# Mutating a nanobody against ferrous iron transport protein A

Target, ferrous iron transport protein A from Actinomycetes: MPVPDPAVPPSDPGPVGSPTTGSTEAPGPGPADRLRATAPGTRVVVRSRIVSGFTDTLGELRSCDGTVAVIDTRGGPAQVVVAHVVAMRIVPPPPPRRSQRVPPG

Starting nanobody binder, numbered sequentially along its chain: QVQLVESGGGLVQAGGSLRLSCAASGSIATTYDMGWYRQAPGKQRELVATIDIFYETDYADSVKGRFTISRDNAKNTVYLQMNSLKPEDTAVYYCRHVLLDGDYLEAYWGQGTQVTVSS

This is the structural model for those sequences.
């Protein structure tokens, strides 16, 4: 049975979904403060407020000067304005991958 | 190598309920996005529900209020609770996981599970 084409699904997310589920912030340090406290080299996903809604930045935190964080993403370094951050999570590193050569065949 | 295994499909009478599960197997990177899609015979595959890494959900209008998506990150599993089922919900349901593999996202699909709602 051929598998479905992974490039076909409607992967256009459109506008970021509305954060309509209850409280936007739990008690304790907010996501901006958590990001400021995150060590460089940590993988993170950060959701930021923008004019049209929200955007996510996913990658390895390179630096944070308290105002701007630089996150190394697949598309290159991205600058995140820390004051605009509305959510963040630390993402564990992927399991180690062996270096793989394409086998003959 | 990641494989998605769906379960929970079957035959149910209109008004009934089913719960679908879809687990990602193997040594697994973090799952960014999880979702359910469905395809009825002769129709295009359509989005049913998604849940992202911040637990924000989105639903097709046709299922709002009847279906609930949830996720268990420890098990790399997404669930779809389907209540008040209608014959028009009959379809093959596919799960989709978007995994963070290294520094990029990669989508995986399940084989599909049949849901049949009889009147």
């Amino acid at each position: 049975m051929p598998v479905p084409d992974p490039a076909v699904p409607p992967s256009d997310p459109g506008p970021v979904g509305s954060p309509t589920t209850g409280s936007t912030e739990a008690p304790g340090p907010g996501p901006a403060d958590r990001l400021r406290a995150t060590a460089p080299g940590t993988r993170v996903v950060v959701r930021s407020r923008i004019v049209s809604g929200f955007t996510d930045t996913l990658g390895e935190l390179r630096s944070c000067d308290g105002t701007v964080a630089v996150i190394d993403t697949r598309g290159g370094p991205a600058q995140v304005v820390v004051a605009h951050v509305v959510a963040m999570r630390i993402v564990p590193p992927p399991p180690p991958r062996r270096s793989q050569r394409v086998p003959p065949g | 190598q990641v494989q998605l295994v769906e379960s929970g499909g079957g035959l149910v009478q209109a008004g009934g309920s089913l719960r679908l599960s879809c687990a990602a197997s193997g040594s697994i990177a973090t799952t960014y996005d999880m979702g359910w899609y469905r395809q009825a015979p002769g129709k295009q595959r359509e989005l049913v529900a998604t849940i992202d890494i911040f637990y924000e959900t989105d639903y097709a209008d046709s299922v709002k209020g009847r279906f609930t998506i949830s996720r268990d990150n420890a098990k790399n599993t997404v669930y779809l609770q389907m209540n008040s089922l209608k014959p028009e919900d009959t379809a093959v349901y596919y799960c989709r996981h978007v995994l963070l593999d290294g520094d990029y996202l990669e989508a995986y699909w399940g084989q599909g599970t049949q849901v049949t709602v009889s009147s």

All structures and binding outcomes here are computed predictions, with no experiments behind them.

## Step 1

Q: In the binder's CDR2, D52 forms a salt bridge with target R47, which E56 only grazes. Does D52->G + E56->L leave predicted affinity intact?

A: No, predicted affinity drops sharply, and no reliable pose emerges. Losing the salt bridge is a plausible cause, though two acidic side chains disappear together.

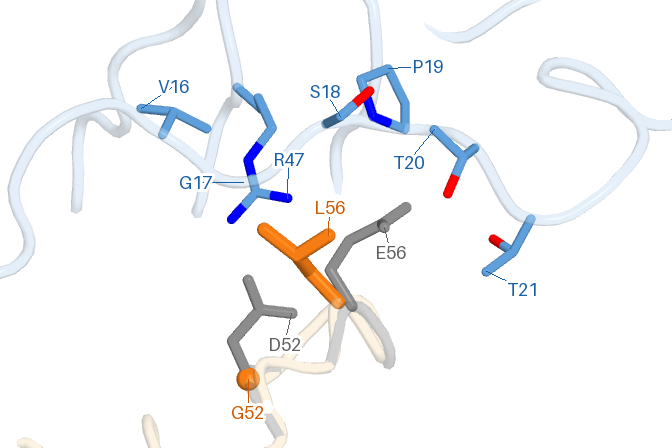
Binder D52->G + E56->L near target P19, T20 and R47, with old side chains gray, new ones orange and target residues blue. In every panel, a dashed line is a polar contact in that particular model; a bond that most other predictions lack is treated as absent in the text.

## Step 2

Q: Binder D52 pairs with target R47, Y55 (CDR2) rests on target R89, and L100 (CDR3) meets target R43 and L58. What is the expected binding outcome of D52->S + Y55->F + L100->F?

A: Probably diminished binding. The binder's placement becomes uncertain. Serine cannot replace aspartate's charge, but either phenylalanine could also contribute.

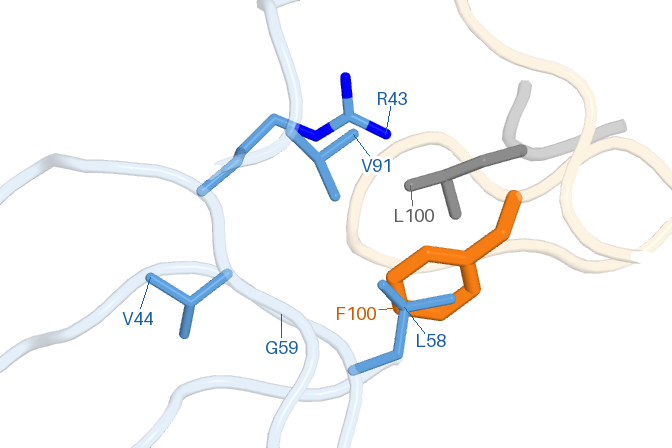
Binder L100->F near target R43, L58 and V91.

## Step 3

Q: In CDR1, binder I28 grazes target P95, while Y32 hydrogen-bonds to target D56 and lies against target L58. Binder D103 (CDR3) brushes target R74. Is I28->W + Y32->R + D103->W a predicted gain or loss for binding?

A: Seemingly a large loss, leaving no dependable pose. Removing tyrosine's ring and hydroxyl may matter, as may adding two bulky tryptophans.

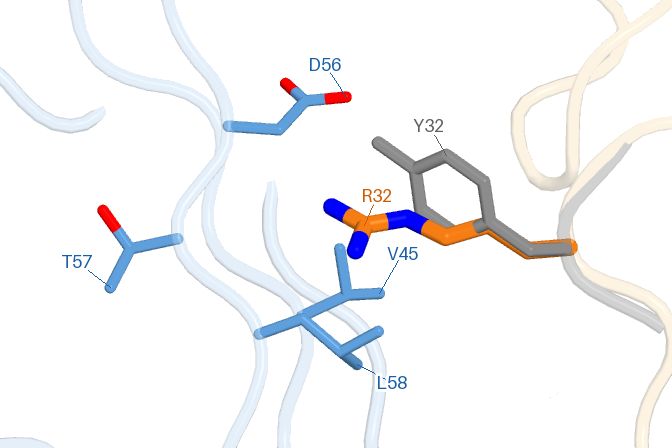
Binder Y32->R near target V45, D56 and L58.

## Step 4

Q: Binder D52 offers its negative charge to target R47. Is predicted binding better after D52->A alone, or not?

A: Not. It is far worse, and the complex cannot be modelled with confidence. This isolates the aspartate's importance, probably because alanine's methyl group cannot pair with arginine.

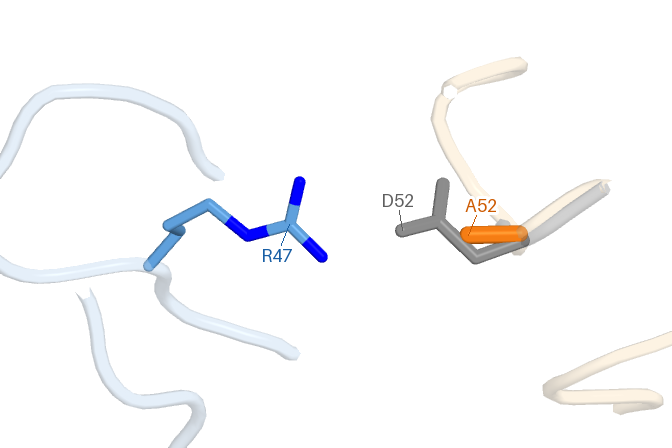
Binder D52->A beside target R47.

## Step 5

Q: Binder D52 bridges to target R47, while L105 (CDR3) has no lasting target contact. Does D52->W + L105->Y preserve predicted affinity?

A: No, it falls steeply, with no clear pose. Tryptophan can stack against arginine, but here that apparently does not substitute for a charge pair. The tyrosine's share is unknown.

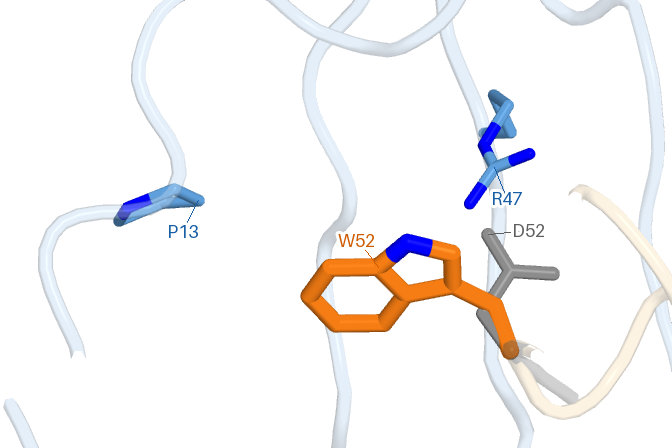
Binder D52->W near target P13 and R47.

## Step 6

Q: Binder A29 (CDR1) skims target P95, and Y104 (CDR3) leans on target R74. Binder I53 (CDR2) touches target V45 and makes a backbone hydrogen bond with target R89. What is the expected outcome of A29->T + I53->S + Y104->F?

A: Probably greatly diminished binding, without a trustworthy pose. Small, polar serine may cover target V45 poorly, though no mutation is isolated. The starting design remains the incumbent.

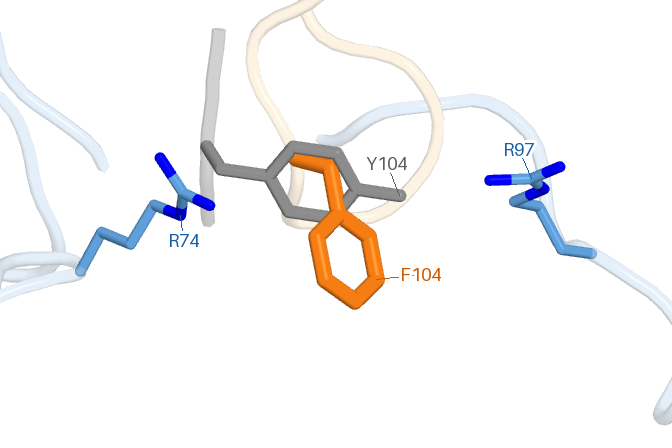
Binder Y104->F near target R74 and R97.

## Step 7

Q: Binder Y104 lies against target R74. Would you call Y104->G a gain or a loss for predicted binding?

A: Seemingly a gain, and this variant becomes the incumbent. G104 only brushes target R43 and R74, but the pose shifts and binder L100 reaches target V91. Glycine's flexibility may let CDR3 settle more comfortably.

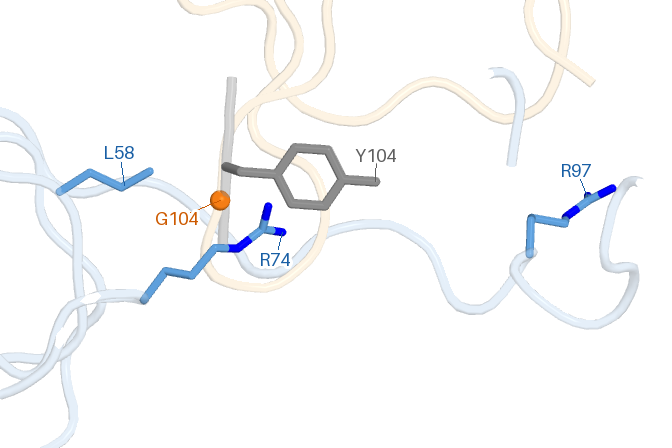
Binder Y104->G near target L58, R74 and R97.

## Step 8

Q: Binder I53 now rests against target R89 and retains their backbone hydrogen bond, while binder D58 (CDR2) has no consistent partner. Is predicted binding better after I53->M + D58->K, or not?

A: Better, yes, and both mutations carry forward. In a shifted pose, M53 contacts target V45 and R89, while K58 stays unengaged. Methionine's longer, flexible chain may span the two target residues better, although the charge reversal could also help.

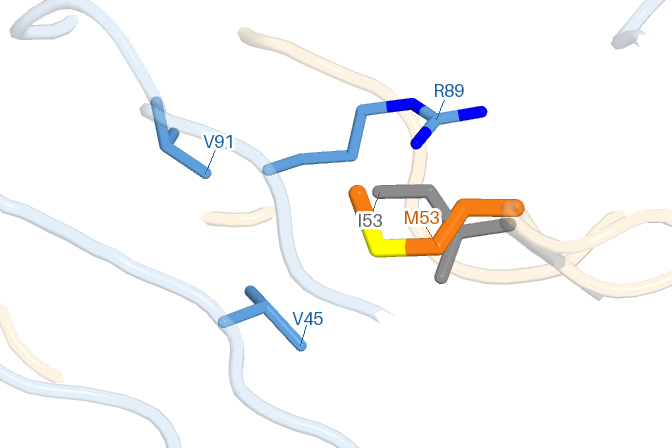
Binder I53->M near target V45, R89 and V91.

## Step 9

Q: In CDR3, binder L100 contacts target V45, L58 and V91, D103 touches target R74, and A107 has no regular partner. Does L100->I + D103->L + A107->D leave predicted affinity unchanged?

A: No, predicted affinity actually increases, and all three join the incumbent. I100 keeps target L58 and V91, L103 spreads across target R43, G59, T73 and R74, and D107 remains free. Leucine may suit the nonpolar stems of those arginines, but its contribution is not isolated.

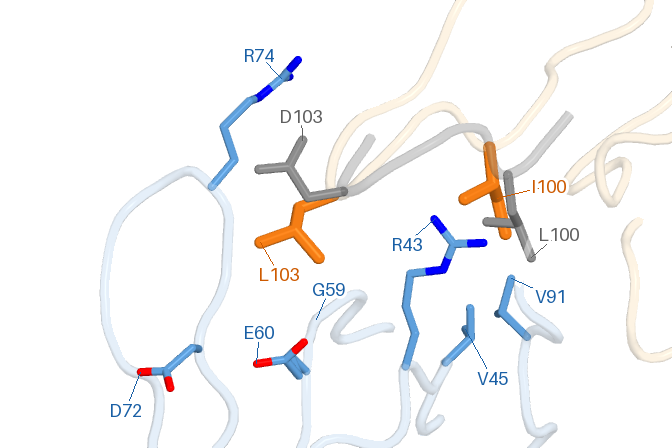
Binder L100->I + D103->L near target R43, G59, R74 and V91.

## Step 10

Q: Binder D52 pairs with target R47, and M53 contacts target V45 and R89. Neighboring F54 nestles among target V45, R47, A87, M88 and R89. What is the expected binding outcome of D52->K + M53->E + F54->Y?

A: Probably much weaker binding, and no convincing pose is found. Lysine likely repels target R47, while the other mutations add polarity where nonpolar side chains fit.

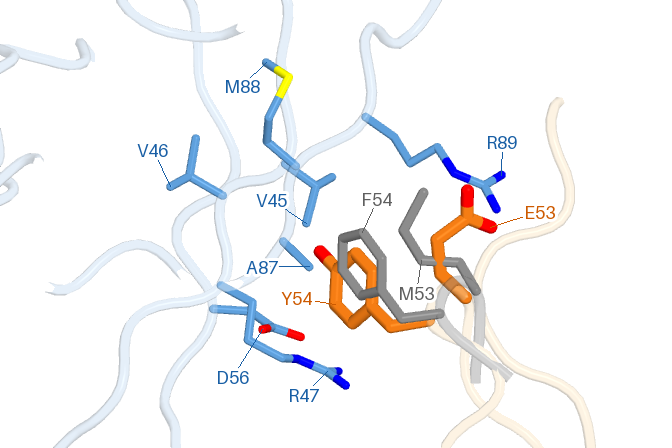
Binder M53->E + F54->Y near target V45, R47, A87, M88 and R89.

## Step 11

Q: Binder G104 lightly touches target L58 and R74. In your view, is G104->P a predicted gain or loss?

A: Seemingly a heavy loss, with the binder's position unresolved. Proline restricts the backbone and may forbid a loop shape that glycine allows.

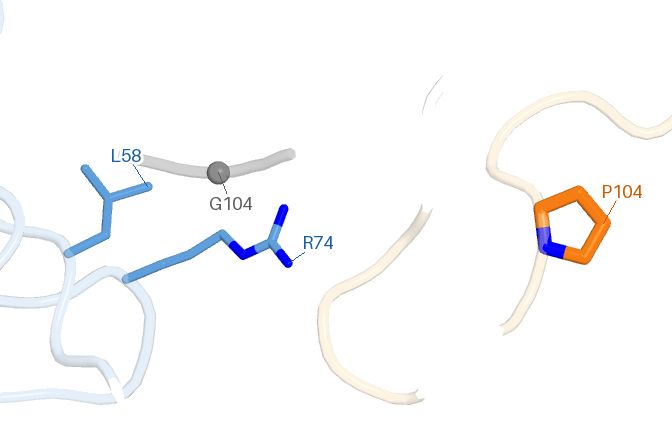
Binder G104->P near target L58 and R74.

## Step 12

Q: In CDR1, binder I28 grazes target P95, while T31 and D33 lack stable target contacts. Is predicted binding better after I28->V + T31->I + D33->K, or not?

A: Not better; about unchanged, so the incumbent stays. V28 still grazes target P95, and I31 remains free. The pose shifts, K33 forms a salt bridge with target D5, and binder T30 meets target V91. These added contacts bring no evident benefit.

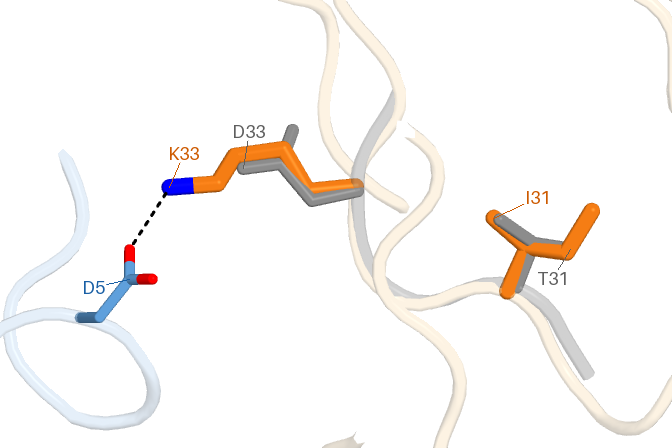
Binder T31->I + D33->K with target D5.

## Step 13

Q: Binder Y32 touches and hydrogen-bonds to target D56, I100 contacts target L58 and V91, and L105 now rests on target L58. Does Y32->F + I100->L + L105->S leave predicted affinity intact?

A: No, it drops sharply. F32 touches target V45 and D56 without the hydrogen bond, L100 keeps isoleucine's partners, S105 disengages, and binder L103 loses target R43. New contacts from binder T30 to target V91, and from binder D101 to target R74 and R97, do not compensate. The missing hydroxyl and lost leucine contacts are plausible causes.

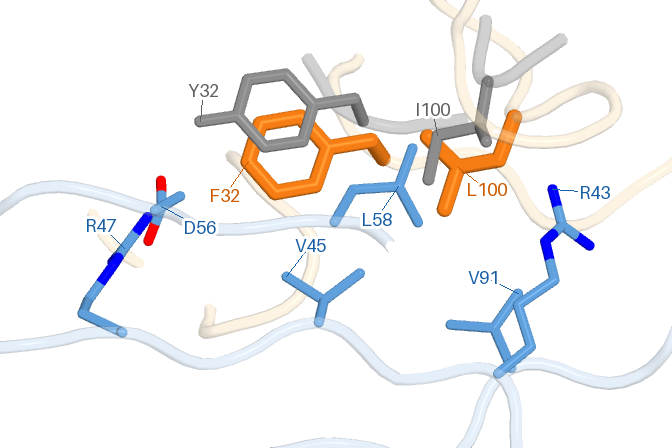
Binder Y32->F + I100->L near target V45, D56, L58 and V91.

## Step 14

Q: Binder T57 (CDR2) makes no persistent target contact. What is the expected binding outcome of T57->I?

A: Probably about unchanged binding, so the mutation is not kept. The pose shifts, but I57 also finds no steady partner, which likely explains the indifference.

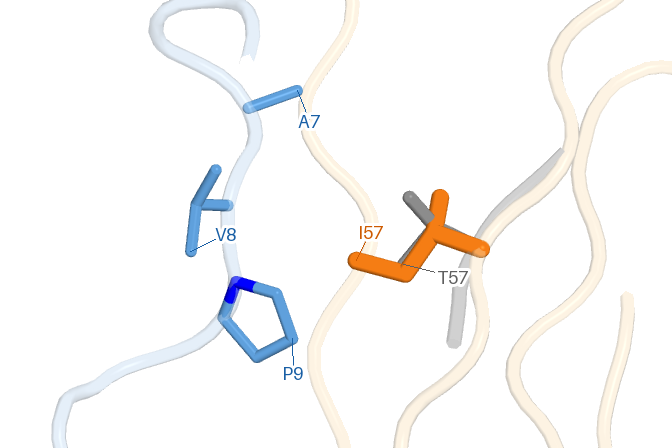
Binder T57->I near target A7, V8 and P9.

## Step 15

Q: Binder I100 contacts target L58 and V91, G102 makes a backbone hydrogen bond with target R43, and G104 skims target L58 and R74. Is I100->M + G102->E + G104->Y a gain or a loss for predicted binding?

A: Seemingly a loss. M100 adds target V45, E102 retains the hydrogen bond, and Y104 leans on target R74 again. As the pose shifts, binder T30 gains target V91, but binder L103 loses target R43. Replacing two glycines may stiffen CDR3 unfavorably, consistent with step 7.

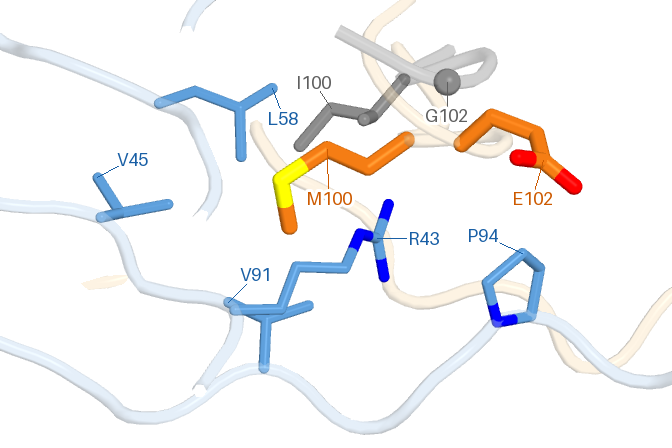
Binder I100->M + G102->E near target R43, V45, L58 and V91.

## Step 16

Q: Binder D52 holds its salt bridge with target R47. Is predicted binding better after D52->E, or not?

A: Not. It is worse, although E52 keeps the bridge. The pose shifts, setting binder N73 against target R89 and bringing binder R71 near that same positive residue. Glutamate's extra length may displace the binder into this repulsion.

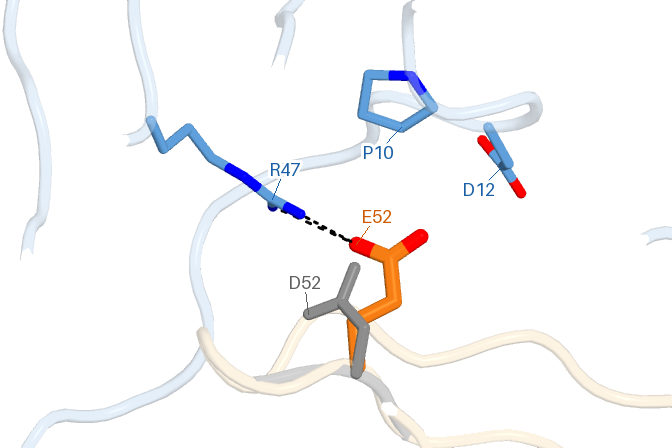
Binder D52->E near target P10, D12 and R47.

## What the target wants from a binder

The best design carries I53->M + D58->K + L100->I + D103->L + Y104->G + A107->D. Its interface is confidently modelled, and its predicted binding is far better than the starting design's.

Final sequence: QVQLVESGGGLVQAGGSLRLSCAASGSIATTYDMGWYRQAPGKQRELVATIDMFYETKYADSVKGRFTISRDNAKNTVYLQMNSLKPEDTAVYYCRHVLIDGLGLEDYWGQGTQVTVSS

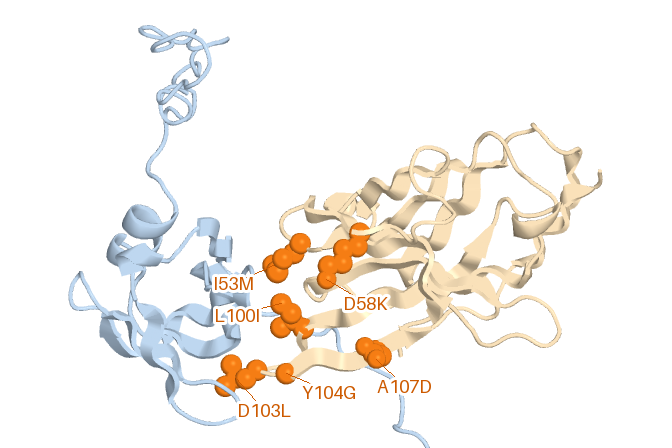
The final complex, with the target pale blue, the binder pale orange and side chains that differ from the start as orange spheres.

In CDR2, the predictions favor aspartate at 52, where both charge and length appear to suit target R47. Beside it, they favor nonpolar M53 and F54 over the target strands bearing V45 and R89. In CDR1, they favor Y32, which hydrogen-bonds to target D56.

In CDR3, they favor aliphatic side chains: I100 against target L58 and V91, L103 against target R43 and R74, and L105 against target L58. Binder G102 supplies a backbone hydrogen bond to target R43, and glycine fares best among the residues tried at 104. Of these positions, only 52 and 104 are mutated alone, so the other preferences are less certain.

The predictions argue against replacing binder D52, placing proline at 104 and, more tentatively, putting polar residues at 53 or 105. Extra contacts, even salt bridges, do not by themselves improve predicted binding.